# Reading a minibinder's interface with the UPF0125 protein Lsai_1036

The surface covered on Lsai_1036, a UPF0125 protein from Legionellaceae, combined short strands with loops rich in valine, leucine and proline, punctuated by arginines. A 91-residue helical minibinder lay across it.

Target sequence: MIKVEVVYVPVTKAVVHRALDLKPGATVSDALHASEIYEIHPETRGYSVGIFSKQVSLAHVLKEGDRIEIYRPLILDPKESRRKKANVLSEKNKI

Starting binder: SLEDYAKYGERLLVHIVEDALIKHGELSDEQVNSLRRLIRGDSLEQLRDEAKFFKKQIKEVDPDSPLGKIFKAVLKLIKERIKIKKKELAQ

Folding the sequences together gives this model.
Amino acid sequence: MIKVEVVYVPVTKAVVHRALDLKPGATVSDALHASEIYEIHPETRGYSVGIFSKQVSLAHVLKEGDRIEIYRPLILDPKESRRKKANVLSEKNKI
Amino acid sequence: SLEDYAKYGERLLVHIVEDALIKHGELSDEQVNSLRRLIRGDSLEQLRDEAKFFKKQIKEVDPDSPLGKIFKAVLKLIKERIKIKKKELAQ
């Protein structure tokens, strides 16, 4: 058996962390089904997945210690975060 | 760019940062515990990649903003874990 985990951070809800024991040769798809994440959080059916911040396919073969990560769309615009620095410069130039 | 956007959203640590910013404007004790749990499982290579990423994010925001302060707190946790991991591997 190999030990893997499925992790998902829902919008403003508790982190989902499911530890699984799977047969050698199990895929990401097998782990997602065994975790029941699609039943508990149906929105996850359309999301991309990765292992340690690297996107993988559902057919990817798992190994001992893999952490399967489910990537939801972000709410906050990354460009909005970057524009905060520009606003500081604009305030300095007031007169 | 699309590359920057995809990479930003393909990090669970960023999802926790976003949740903290929305809920409180700062990291809660629960969110710190979640961050520690995630980075404890990371390899040294993964921790170094995360540190590089958050250093870049800090440069791109107002350091005194809530988001800037949250990024700095996350980077501090990653750096502490790197020190522990290096010590473990040297033994």

All structures and binding effects described here were computed, and none was measured. Each mutant was compared with the reference, the best design up to that point. Edited positions always belong to the binder.

## The first helix and the outlying contacts

The first mutant combined Glu18 to Trp with Lys23 to Ser, and its predicted effect was strongly negative. Glu18 had formed a salt bridge with target Arg72 and hydrogen bonds to the backbone of target Ile75 and Leu76. Tryptophan kept the packing on this loop but none of those bonds. Ser23 lost contact with target Thr12, and the pose shifted. The missing carboxylate was a plausible cause, though it was not tested alone.

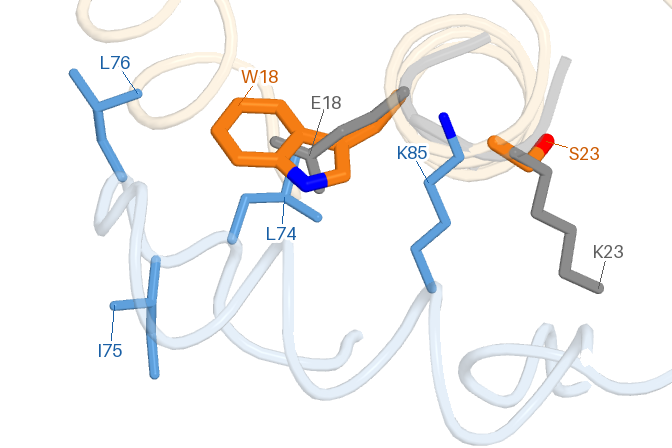
Glu18 to Trp and Lys23 to Ser near target Leu74, Ile75 and Leu76, with old side chains gray, new ones orange and target residues blue. Here and below, any dashes link polar atoms that lie close in one sampled model; the text counts only contacts that most of the models share.

Asp4 to Gln with Asp62 to Tyr left the score essentially unchanged. These loop edits removed Asp4's salt bridge to target Arg82 and Asp62's faint contact with target Val88, adding nothing steady. That outlying charge pair appeared dispensable.

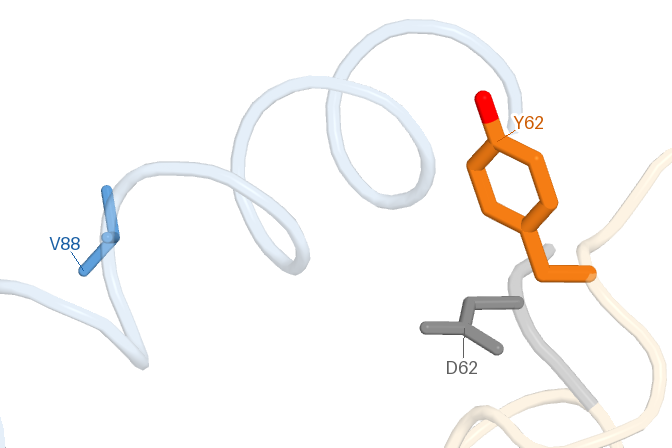
Asp62 to Tyr near target Val88.

Asp19 to Glu, paired with Arg37 to Tyr, was inferior by the score. In the first helix, Asp19 had hydrogen-bonded to the backbone of target Thr12, whereas the longer glutamate only grazed that loop. In the second helix, Tyr37 traded a hydrogen bond to target His17 for one to Glu5 and packed more widely. The pose moved, however, and binder Leu12 left target Val7.

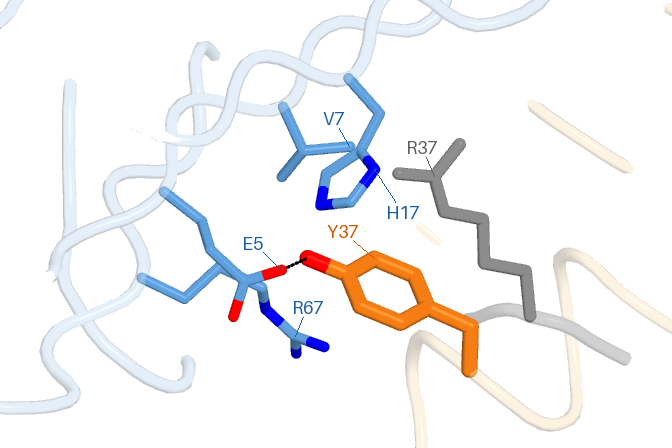
Arg37 to Tyr among target Glu5, Val7, His17 and Arg67.

Tyr8 to Pro, in the binder's opening loop, had a negative predicted effect. Tyrosine had rested on target Leu74, while proline met target Ser53, Gln55 and Tyr71 in a shifted pose. Proline restricts the backbone and may have forced the loop into a less suitable shape.

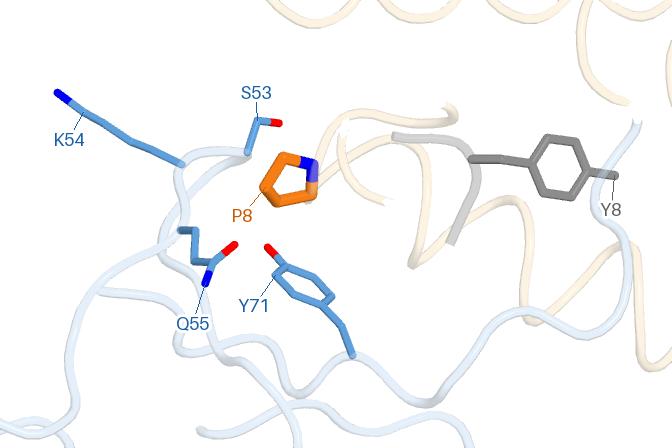
Tyr8 to Pro near target Ser53, Gln55 and Tyr71.

Leu67 to Gln, in the fourth helix, was far inferior by the score. Neither side chain held a steady target contact, although binder Gln46 lost its packing on target Phe52. The contacts explained little, but a polar replacement may have disturbed the binder's own hydrophobic packing.

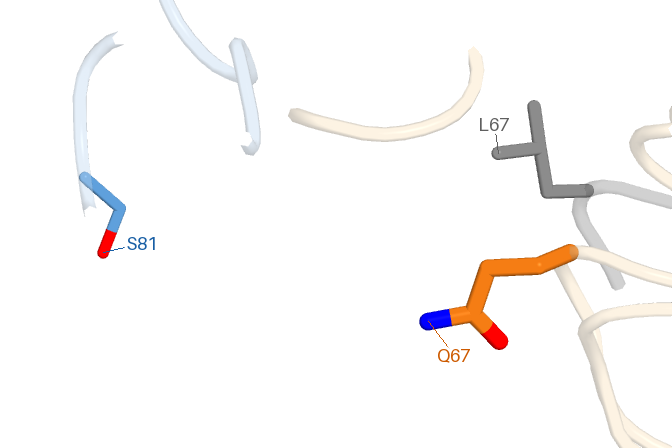
Leu67 to Gln near target Ser81.

## The strands and their neighboring loops

For Leu12 to Ser, the predicted effect was strongly negative. From the first helix, leucine had packed on target Val7 and Glu69, and with serine the complex could not be modelled with confidence. A small polar side chain probably could not cover this patch of strand.

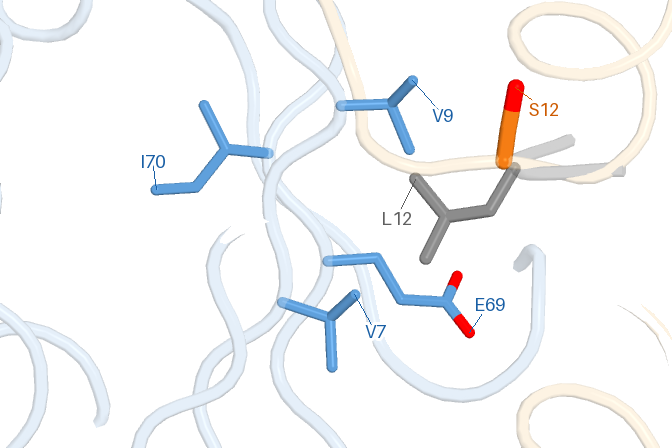
Leu12 to Ser, overlaid on the reference pose near target Val7, Val9, Glu69 and Ile70.

Leu38 to Met with Asp42 to Val also scored far below the reference. Both original residues had engaged target Arg67, Leu38 through packing and a backbone hydrogen bond, Asp42 through a salt bridge. Valine offered arginine no polar partner, but with no reliable pose the two edits could not be separated.

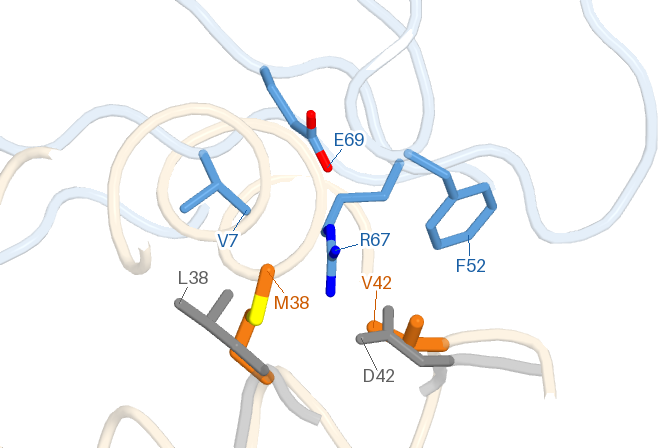
Leu38 to Met and Asp42 to Val, overlaid on the reference pose near target Val7, Phe52, Arg67 and Glu69.

Combining Glu10 to Lys with Ile16 to Trp had a large negative predicted effect. Glu10 had packed on target Tyr71 and Ile16 on target Val9, and the mutant's placement was too uncertain to interpret. Either the charge reversal or the bulky ring could have been responsible.

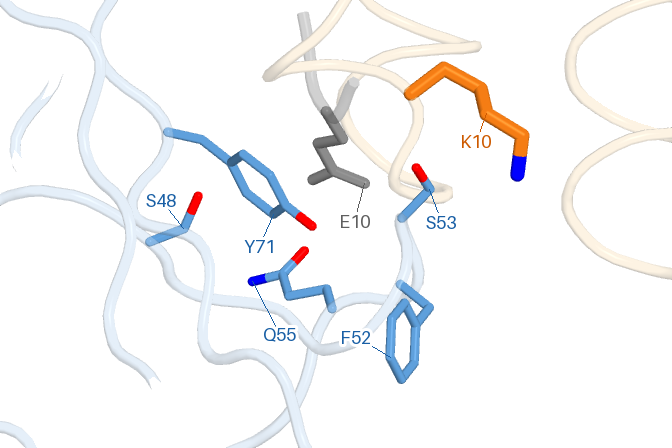
Glu10 to Lys, overlaid on the reference pose near target Phe52, Ser53, Gln55 and Tyr71.

Glu60 to Asp together with Leu67 to Asp was greatly inferior by the score. The shorter acid at position 60, in the third helix, lost the salt bridge to target Arg82. Asp67 made no steady target contact, and binder Gln46 again left target Phe52. This resembled the glutamine mutant, suggesting that position 67 needed a nonpolar residue.

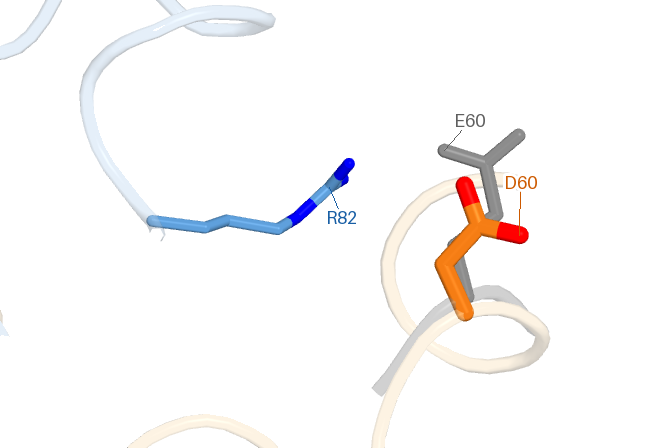
Glu60 to Asp near target Arg82.

## Around target Leu74 and Arg67

Tyr5 to Trp with Asp42 to Tyr had a positive predicted effect, and both edits entered the reference. Tyr5 had lain on target Pro78. Tryptophan instead covered target Leu74, which binder Tyr8 largely vacated, and hydrogen-bonded to the backbone of target Leu76. Tyr42 replaced the salt bridge to target Arg67 with a hydrogen bond and packed on both Arg67 and Phe52. Each ring combined surface coverage with a polar bond, so either could have supplied the gain.

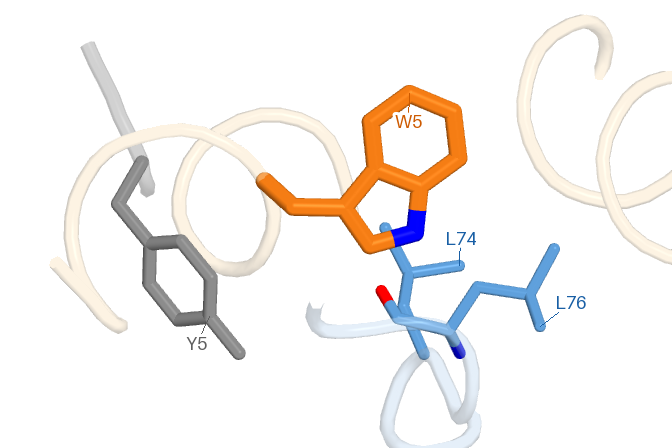
Tyr5 to Trp beside target Leu74 and Leu76.

Against this new reference, Asp19 to Ile with Tyr42 to His was far inferior by the score. Isoleucine packed on target Val11 but could not keep the hydrogen bond to Thr12. His42 still bonded to target Arg67, yet lost the packing on it and on Phe52. Each position thus retained only one kind of interaction, which may have been insufficient.

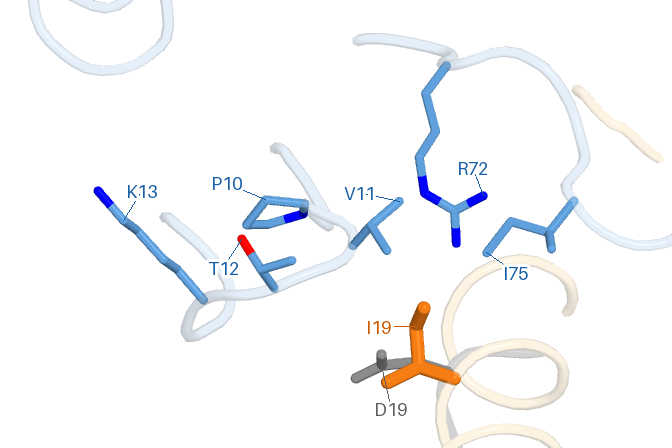
Asp19 to Ile near target Pro10, Val11, Thr12 and Lys13.

Tyr8 to Pro was tried again in this background, and the predicted effect was again negative. Tyrosine now only brushed target Leu74, and proline made no steady contact. Binder His15 and Leu38 lost packing on target Leu74 and Val7, respectively. With so little direct contact at stake, loop shape remained the likelier explanation.

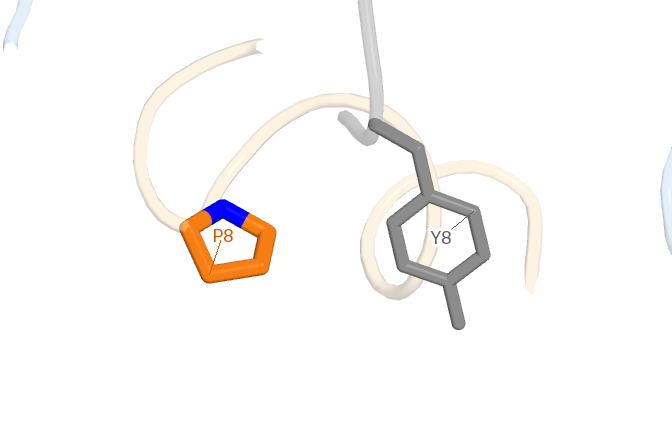
Tyr8 to Pro, with no target residue close enough to draw.

His15 to Met, in the first helix, proved inferior by the score. Methionine preserved the packing on target Val9, Tyr71 and Arg72 and the backbone hydrogen bond to Arg72, but missed Leu74. The flat histidine ring seemed to span this site better than a flexible chain.

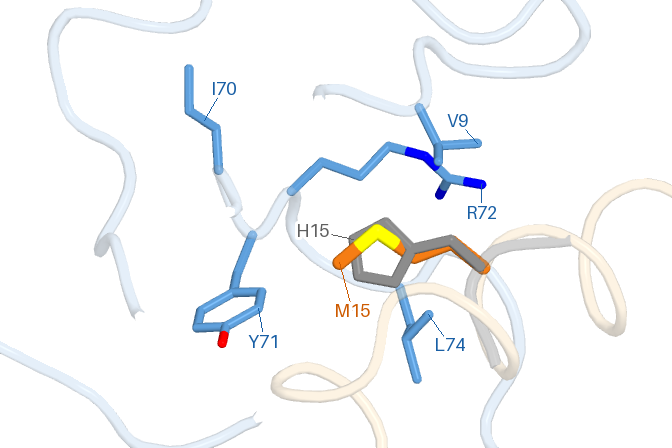
His15 to Met among target Val9, Tyr71, Arg72 and Leu74.

Lys7 to Thr was superior by the score and was carried forward. Neither residue at this loop position steadily touched the target. Elsewhere, binder Leu2 gained packing on target Arg82, binder Arg37 a salt bridge to target Glu5, and binder Leu38 packing on target Arg67. The benefit was presumably indirect, and the contacts did not reveal its origin.

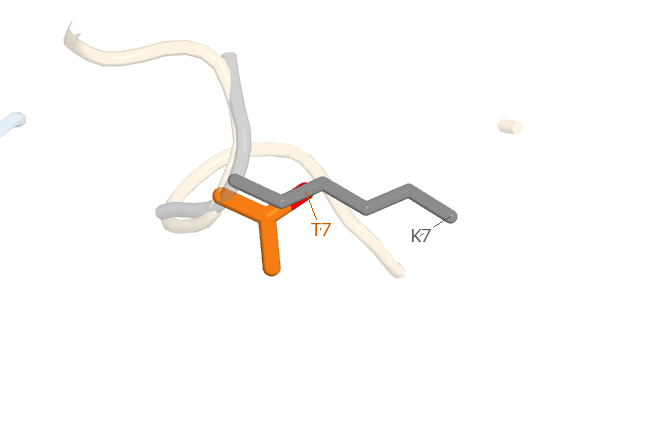
Lys7 to Thr, with no target residue within drawing range.

## The second helix and the target's Val9 loop

The predicted effect of Arg37 to Lys with Leu38 to His was negative. Lysine kept its charge but lost arginine's bonds to target Glu5 and His17. His38 retained the backbone hydrogen bond to target Arg67 while giving up packing on Val7, His17 and Arg67. Arginine's broad bonding group, leucine's nonpolar surface, or both may have mattered.

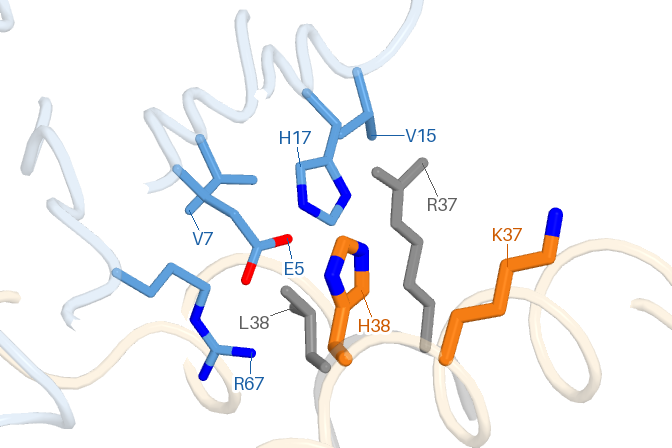
Arg37 to Lys and Leu38 to His near target Glu5, Val7, His17 and Arg67.

Ile16 to Leu with Gly41 to Thr was predicted to be neutral, so the reference stood. Leu16 covered target Val9 as isoleucine had. Where glycine had made only faint contacts, Thr41 hydrogen-bonded to target Glu5 and Arg67, but binder Arg37 lost its bonds to target Glu5 and His17. The gains and losses may have cancelled.

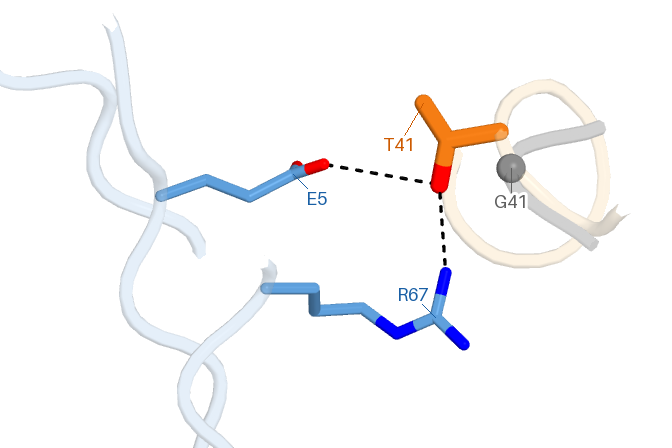
Gly41 to Thr beside target Glu5 and Arg67.

Leu38 to Ile made no appreciable difference to the score and was not kept. The backbone hydrogen bond to target Arg67 survived, while packing on target Val7, His17 and Arg67 disappeared. That packing therefore seemed optional, at least with a similar branched hydrophobic residue in place.

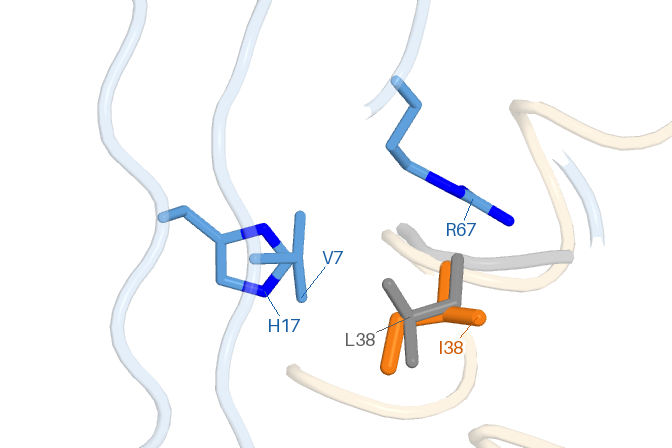
Leu38 to Ile near target Val7, His17 and Arg67.

Lys23 to Gly with Glu60 to Asp likewise scored about level with the reference, which was retained. Glycine gave up contact with target Thr12. Position 60 exchanged a backbone hydrogen bond with target Arg83 for packing on Arg82. This tolerance pointed toward Glu18 and Leu67 as the sensitive positions in the earlier pairs, although the background had changed.

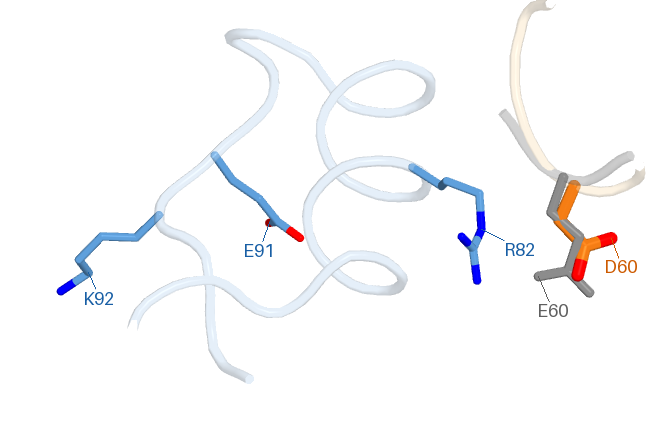
Glu60 to Asp near target Arg82, Glu91 and Lys92.

Asp19 to His had a positive predicted effect and joined the reference. In place of aspartate's bond to target Thr12, histidine hydrogen-bonded to the backbone of target Pro10 and Val11 and packed on Val9, Val11 and Thr12. Binder Lys23 took over the bond to Thr12, and binder Ile22 reached target Val11. Histidine probably suited this loop by both bonding and packing, a combination that neither glutamate nor isoleucine had achieved in their paired mutants.

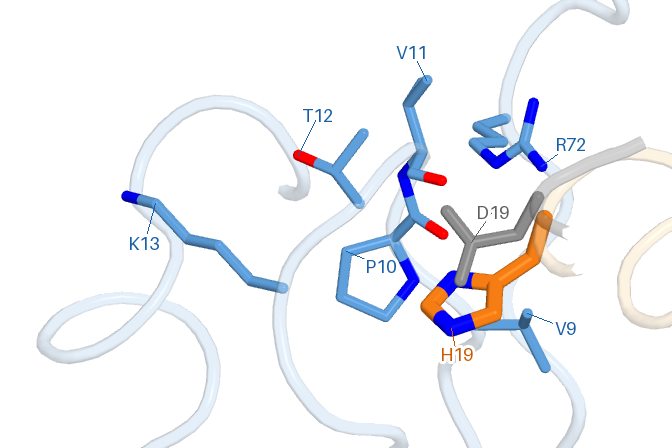
Asp19 to His among target Val9, Pro10, Val11 and Thr12.

## The interface as a whole

The best design carried Tyr5 to Trp, Lys7 to Thr, Asp19 to His and Asp42 to Tyr. It was far superior to the starting binder by the score, with a confidently predicted interface.

Final binder: SLEDWATYGERLLVHIVEHALIKHGELSDEQVNSLRRLIRGYSLEQLRDEAKFFKKQIKEVDPDSPLGKIFKAVLKLIKERIKIKKKELAQ

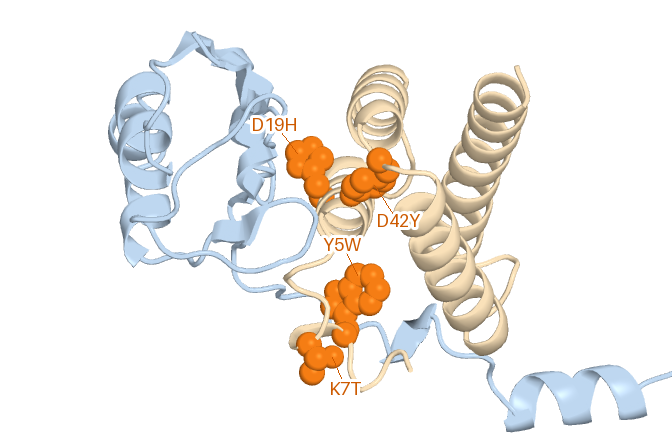
The final complex, with the target pale blue, the binder pale orange and side chains differing from the start as orange spheres.

The predictions favored an interface centered on the binder's first helix. It called for a hydrophobic Leu12 over target Val7, an aliphatic residue at 16 against target Val9, and His15 spanning target Val9 and Leu74. Glu18 supplied an acid for target Arg72 and the nearby backbone, while His19 both covered and bonded to the target's Val11 loop.

On the flanks, the models favored Trp5 over target Leu74 together with Tyr42 against target Phe52 and Arg67. They also supported Thr7, Arg37 near target His17, and leucine or isoleucine at 38. Outlying salt bridges to target Arg82 appeared less important.

The predictions argued against proline at 8, serine at 12, methionine at 15 and polar residues at 67. Paired edits also cautioned, less certainly, against tryptophan at 16 or 18 and against side chains at 19 or 42 that could not hydrogen-bond.